User: The target is the NUDIX-family ADP-ribose pyrophosphatase YjhB from Actinomycetes: MGSDRPAARVVCLDRDGRVLLLHWYDRVSGTTVWEPPGGGLDPGESPIEAARRELAEETGLDAGAVLDGPVTVERDFTWLGVRYVKTEPFFLARFAAARPDVAPRALTEEERGAYLGHLWAEELPGENLEPPELAAVVEELTRRDRR

The starting design is a 72-residue minibinder: MKKYLRESTLMGLDNLADYEGVELIVQTSKGKLLKKKFPKVDKKAVLEALDEIEKKGIEIVHVSFEPLKPKQ

Folding the sequences together gives this model.
């Protein structure tokens, strides 16, 4: 997405605590990036409604698994030559299966032109990860959920 | 091979068409990552490699790619 519109993201955990990462190619920078599912809010959407819709559209996973109580993350990233500095809520979703099937259902044209695949990560990548502090976000979300 | 896996594979390769080659990354149902480098972005060769993995009884959960060397 090439705008300053608000966005919401979803940290998906499988049965064994693996984190779902989508893999994208930035044709302007020539780099790849791993990130959780998510995207911009449609007009009139709350952040959790957008998180649920984007999860279903990008992964086919159950939107009902998205829990309220997000962690707010400060973002500073460049995508397709445009720098974005904003905050985004990151929601938690838990799934009972190990590595449940992921099948994008409704990628936009921009997303289709960048998508490389996905990974249920046991260890987060050391580079090309957005946000780079994702491990701390996952830890905070799981800490809050245990309360 | 699951239909969405084939579609995802072809989509990823299309997005890297400006490179000389790709590294295929396969995650199996047991969590193991299998990696194979292809000196050319060759859809047929990649799909055949995935078929060979499945013929050995290995279930593929997901596929992704890393680009190798941009075209000169």
């Amino acid at each position: 997405m090439g705008s300053d519109r608000p966005a919401a993201r979803v940290v998906c955990l499988d049965r064994d605590g693996r984190v779902l990462l989508l893999h994208w190619y930035d044709r302007v920078s020539g780099t790849t990036v791993w990130e959780p599912p998510g995207g911009g809010l449609d007009p009139g959407e709350s952040p959790i409604e957008a998180a649920r819709r984007e999860l279903a559209e990008e992964t086919g996973l159950d939107a009902g698994a998205v829990l309220d109580g997000p962690v707010t993350v400060e973002r500073d990233f460049t995508w397709l030559g445009v720098r974005y500095v904003k905050t985004e809520p990151f929601f938690l979703a838990r799934f009972a299966a190990a590595r449940p099937d992921v099948a994008p259902r409704a990628l936009t044209e921009e997303e289709r032109g960048a998508y490389l695949g996905h990974l249920w990560a046991e260890e987060l990548p050391g580079e090309n990860l957005e946000p780079p502090e994702l491990a701390a976000v996952v830890e905070e979300l799981t800490r809050r959920d245990r309360r | 091979m699951k239909k969405y896996l084939r579609e995802s594979t072809l989509m990823g390769l299309d997005n890297l068409a400006d490179y000389e080659g790709v590294e295929l990354i396969v995650q199996t149902s047991k969590g193991k990552l299998l990696k194979k480098k292809f000196p050319k972005v060759d859809k047929k060769a990649v799909l055949e490699a995935l078929d060979e993995i499945e013929k050995k009884g290995i279930e593929i959960v997901h596929v992704s790619f890393e680009p190798l060397k941009p075209k000169q």

Where does it sit?

Model: Its third strand lies against target His23 and the Leu116 to Trp120 strand. Its first helix meets target Arg112 to Tyr115, and its loops reach target Tyr25, Arg99 and Asp101. All structures and outcomes here are predicted, not measured.

User: What does Y19F/F65L do?

Model: This mutant ranks far better and becomes the parent sequence. In a binder loop, Phe19 still rests on target Tyr25 but lacks the hydroxyl that bonded to Tyr25 and Gly30. Binder Leu65 keeps its backbone hydrogen bond to target His23 and adds one to the Leu116 backbone. The smaller side chain may let the strands pair more closely, though neither mutation is tested alone.

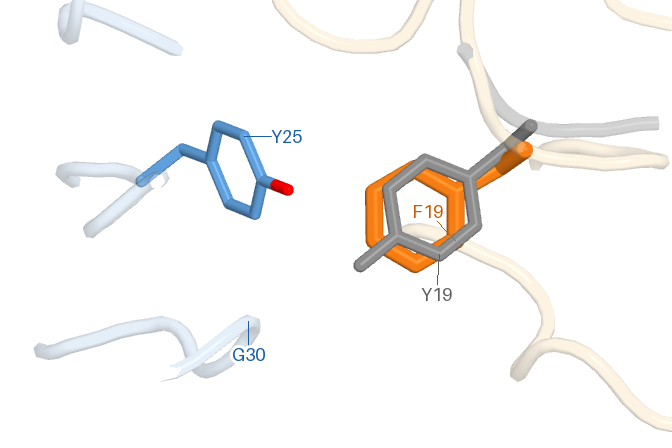
Y19F beside target Tyr25 and Gly30, with the old side chain gray, the new one orange and target residues blue. In every panel, a dashed line is a polar contact in that particular model; the text follows the consensus of the predictions, so the two can differ.

User: And S64T/L65I, in the third strand?

Model: Predicted binding is weaker. Binder Thr64 keeps serine's hydrogen bonds to target His23 and the Leu116 backbone, and adds packing. Binder Ile65 touches target Leu116 but loses the backbone bond to it. Adjacent beta-branched residues may disturb the strand pairing.

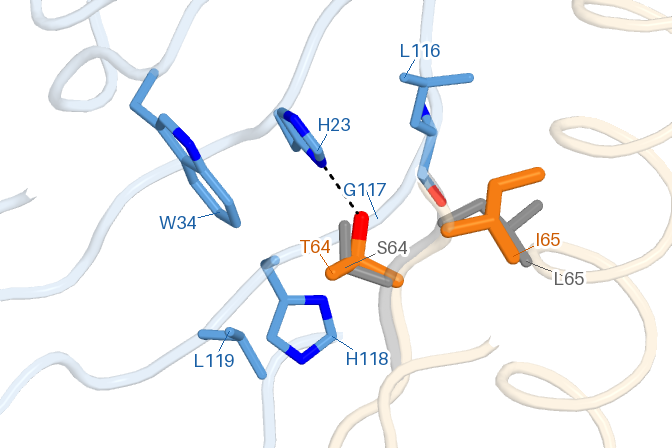
S64T/L65I with target His23, Trp34 and Leu116 to Leu119.

User: What about S64F?

Model: It ranks far worse. The binder's new ring contacts target His23, Trp34, Gly117 and Leu119, but both of serine's hydrogen bonds disappear. Hydrophobic bulk seems a poor substitute for a small hydroxyl here.

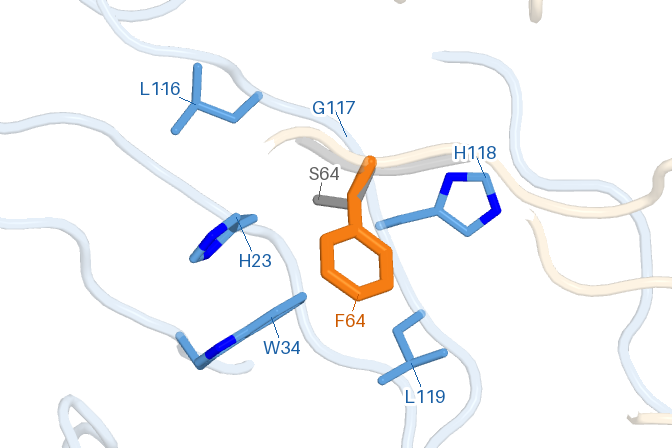
S64F among target His23, Trp34 and Leu116 to Leu119.

User: How does S8F/Q27R fare?

Model: The modelled interface deteriorates sharply, and the binder cannot be placed reliably. In the parent sequence, helix residue Ser8 touches target Tyr115, while first-strand Gln27 lies against target Arg99 and Leu119 and bonds to the Trp120 backbone. Crowding by phenylalanine or repulsion between arginines could be responsible.

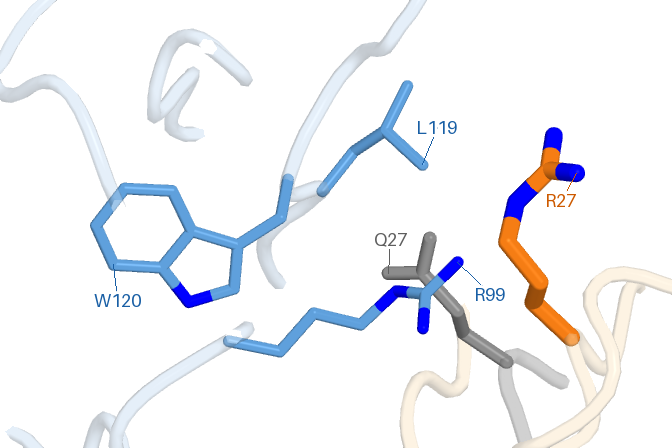
Q27R with target Arg99, Leu119 and Trp120.

User: What happens with L16Y?

Model: Predicted binding is much weaker, with no dependable placement of the binder. Its loop residue Leu16 nestles against target Tyr25 and Leu116, where a larger ring with a polar tip may not fit.

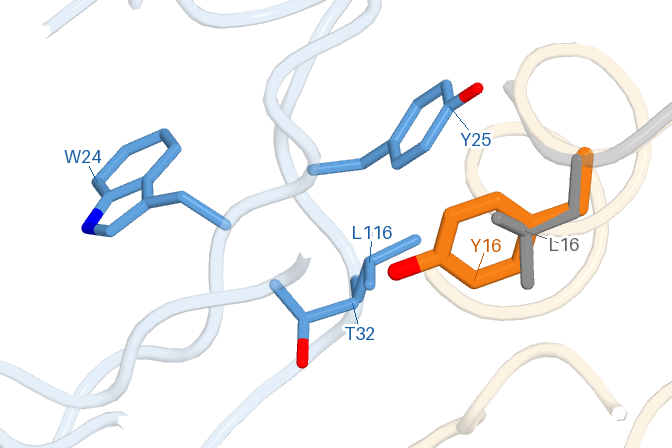
L16Y laid onto the parent sequence's pose, near target Trp24, Tyr25, Thr32 and Leu116.

User: And K2I/F19D?

Model: The mutant ranks far worse. Binder Ile2 cannot make lysine's salt bridge to target Asp101, and binder Asp19 gives up the ring's packing on target Tyr25 without finding a stable partner. Either loss in these loops could matter.

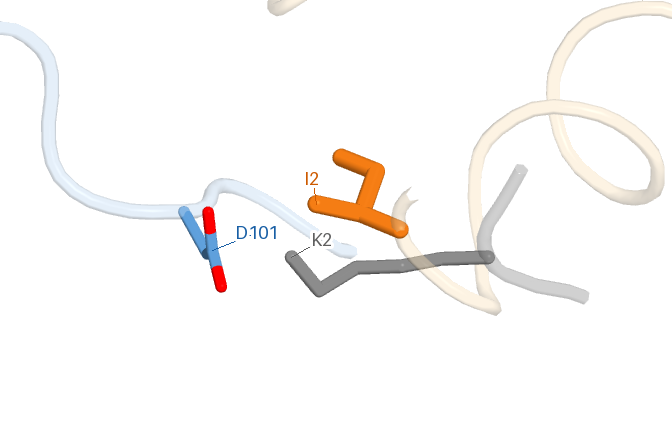
K2I beside target Asp101.

User: What does S8E/K30E change?

Model: The ranking is about the same, so the parent sequence stays. Binder Glu8 retains the contact with target Tyr115 and adds Pro104. Binder loop position 30 only grazes target Arg99 with either charge, so no salt bridge results.

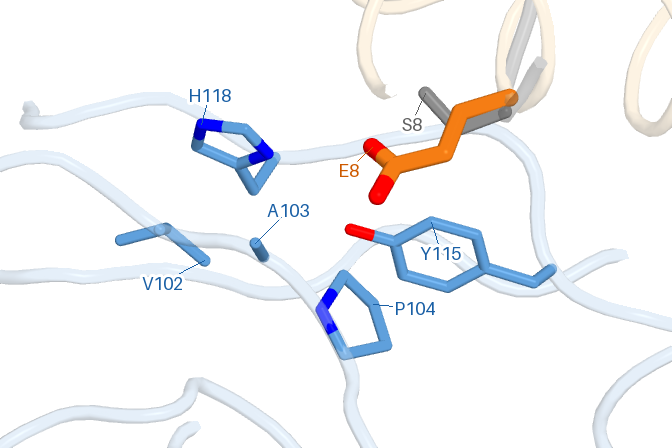
S8E near target Pro104, Tyr115 and His118.

User: How about S64K?

Model: Predicted binding is far weaker, and no trustworthy arrangement of the complex emerges. A long, charged side chain probably cannot fit where binder Ser64 bonds to target His23 and Leu116.

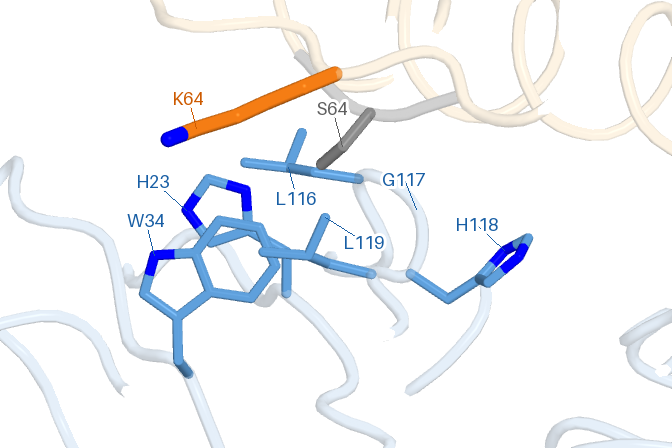
S64K with target His23, Trp34 and Leu116 to Leu119.

User: And T28I, in the first strand?

Model: It ranks worse. Binder residue 28 only brushes target Arg99 before and after. Elsewhere, binder Leu33 gains packing on target Leu119, and binder His62 a hydrogen bond to target Trp120, so the contacts do not explain the decline.

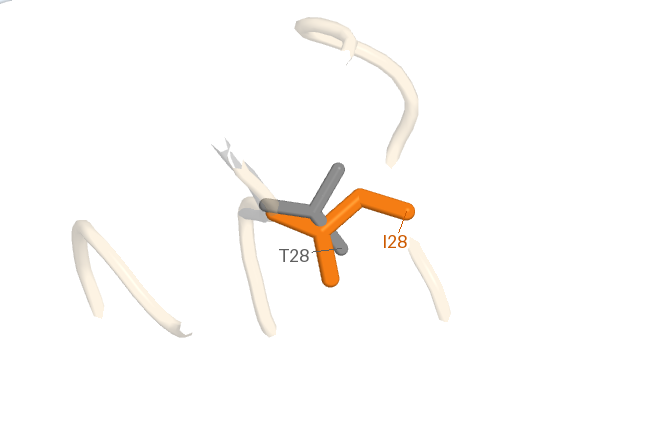
T28I, with no target residue near enough to draw.

User: What comes of K69N?

Model: The modelled interface improves, and this mutant becomes the parent sequence. Neither residue at this binder loop position holds a contact with the target. Binder His62 gains a hydrogen bond to target Trp120 and binder Ser64 now touches target Leu119, while binder Ser8 and Leu16 let go of target Tyr115 and Tyr25, respectively. These indirect shifts offer no clear cause.

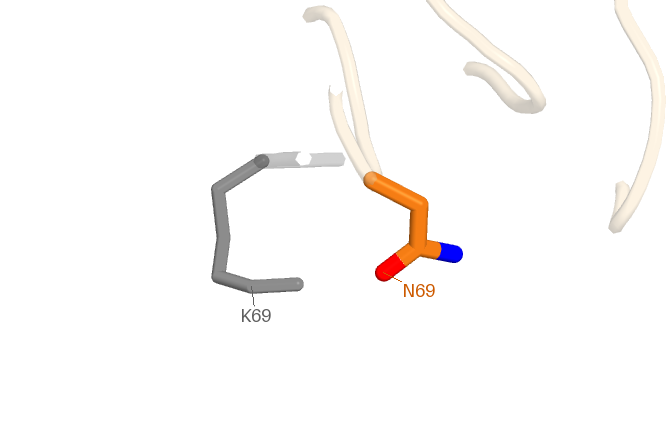
K69N, with no target residue close enough to show.

User: What about G12A/V61T?

Model: Predicted binding is stronger, and both mutations join the parent sequence. In the binder's helix, Gly12 hardly reaches the target, whereas Ala12 sets its methyl against target Leu116. Third-strand residue 61 only skims target His118 either way. Alanine may fill a small gap and steady the helix, but its effect is not isolated.

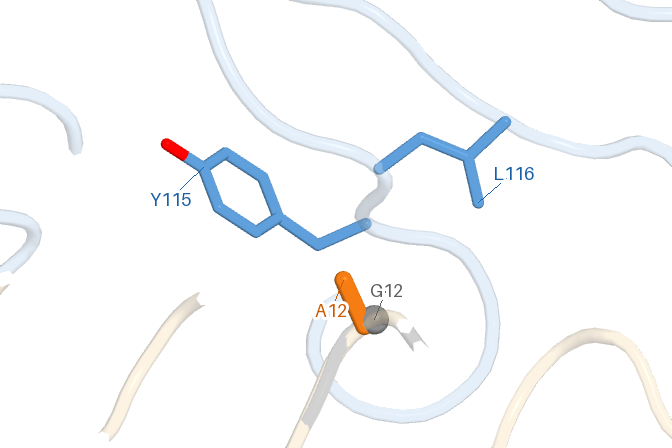
G12A beside target Tyr115 and Leu116.

User: And K2N/S64Y?

Model: This pair ranks worse. Binder Asn2 loses the salt bridge to target Asp101. Binder Tyr64 lies against target Trp34 and Gly117 to Leu119 without serine's hydrogen bonds. Binder Ile25 and Gln27 also lose their packing on target Leu119, suggesting that the ring displaces the first strand.

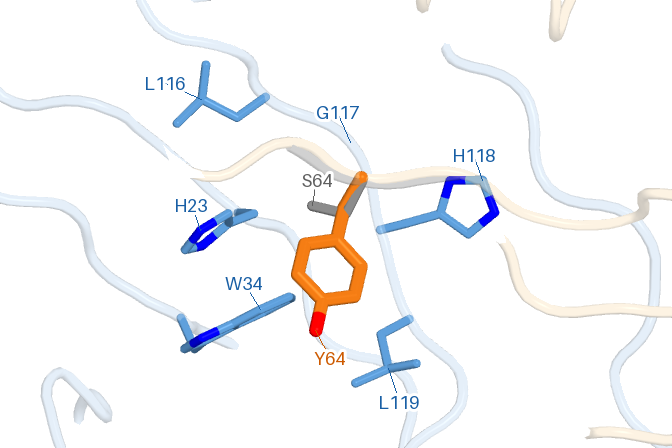
S64Y among target His23, Trp34 and Leu116 to Leu119.

User: How does M11W/S64N compare?

Model: The modelled interface deteriorates. In the binder's helix, Trp11 keeps methionine's contact with target Arg112 but trades Tyr115 for Leu107. Binder Asn64 bonds to target His23 but not the Leu116 backbone, and binder Glu66 loses its own bond to His23. Either mutation could carry the cost.

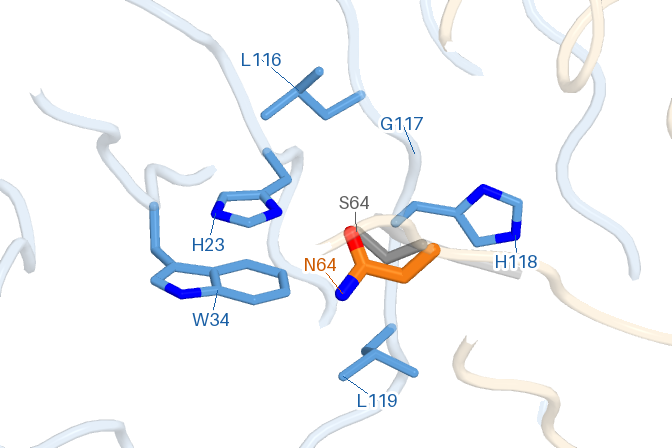
S64N with target His23, Trp34 and Leu116 to Leu119.

User: What does I25T/L33Y do?

Model: It weakens predicted binding. Binder Thr25 still touches target Leu119, though threonine offers less hydrophobic surface. In the second strand, Tyr33 bonds to the target Trp120 backbone, where leucine merely grazed Leu119. Binder Ser64 meanwhile loses its bond to target Leu116, which the new bond may not repay.

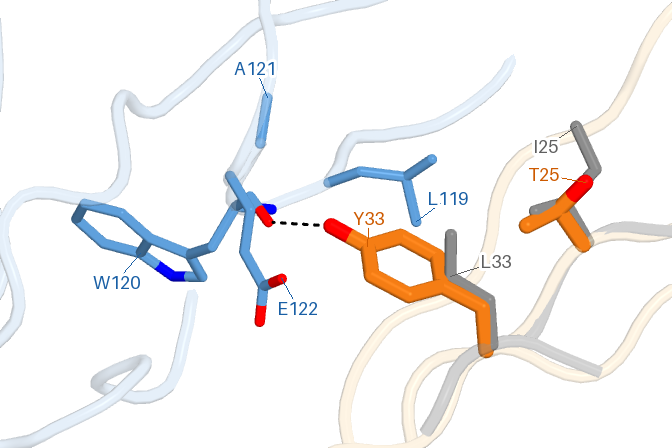
I25T/L33Y near target Leu119 to Glu122.

User: And Q27M?

Model: The mutant ranks worse. Binder Gln27 lies against target Leu119 and Trp120 and hydrogen-bonds to the Trp120 backbone, whereas Met27 touches only target Arg99. The amide probably holds this side chain in place as a thioether cannot.

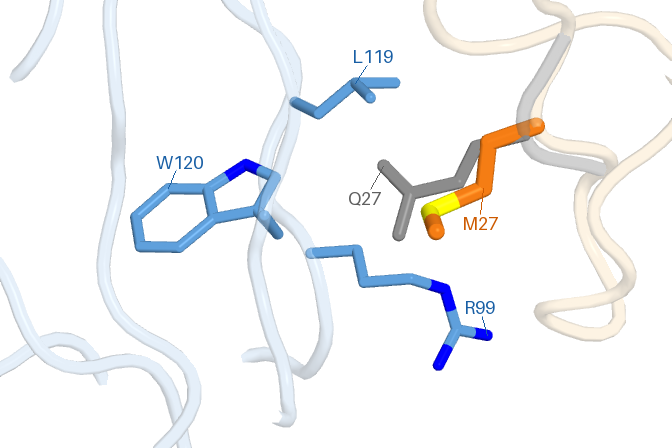
Q27M beside target Arg99, Leu119 and Trp120.

User: What about D18K/L33V?

Model: The modelled interface deteriorates. Binder loop residue Asp18 hydrogen-bonds to target Tyr25, while Lys18 finds no lasting partner. Binder Val33 loses leucine's faint contact with target Leu119. The lost hydrogen bond is a plausible cause, but the mutations are not separated.

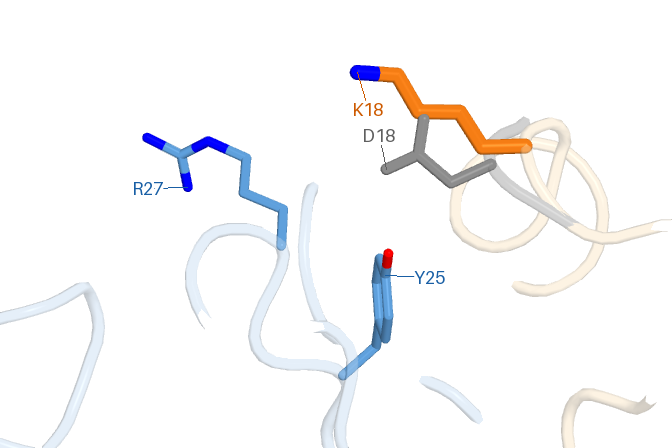
D18K near target Tyr25 and Arg27.

User: Which design comes out best, and what does this target want?

Model: The best carries G12A/Y19F/V61T/F65L/K69N and ranks far better than the start, with a confidently predicted interface. Its sequence is: MKKYLRESTLMALDNLADFEGVELIVQTSKGKLLKKKFPKVDKKAVLEALDEIEKKGIEITHVSLEPLNPKQ

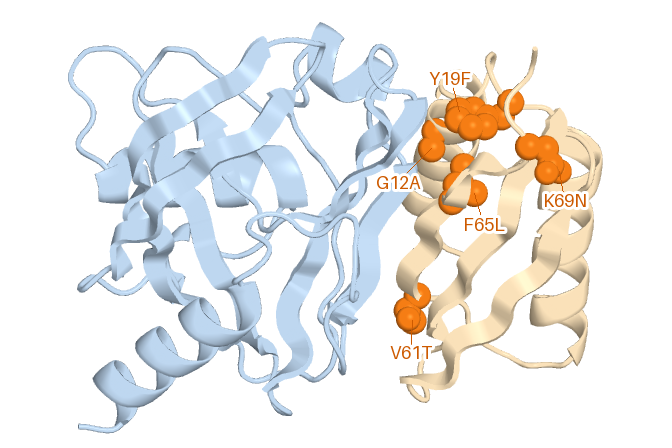
The whole final complex, with the target pale blue, the binder pale orange and the mutated side chains as orange spheres.

The predictions favor a third strand that pairs with the target's backbone, binder Val63 with target His118 and binder Leu65 with target Leu116, alongside binder His62 bonding to target Arg99 and His118. At binder position 64 they favor a small serine that bonds to both target His23 and Leu116. Every mutant with something larger there ranks worse, though only phenylalanine and lysine are tested alone.

Around that strand, they favor hydrophobic binder side chains: Met11 on target Arg112 and Tyr115, compact Ala12 and Leu16 on target Leu116, Phe19 on target Tyr25, and Ile25 on target Leu119. The binder's polar anchors are Lys2 to target Asp101, Asp18 to target Tyr25, and the Asn15 and Gln27 amides to the target's backbone.

They disfavor bulk at binder position 64, tyrosine at 16, isoleucine at 28, and giving up the polar anchors, even in exchange for new packing.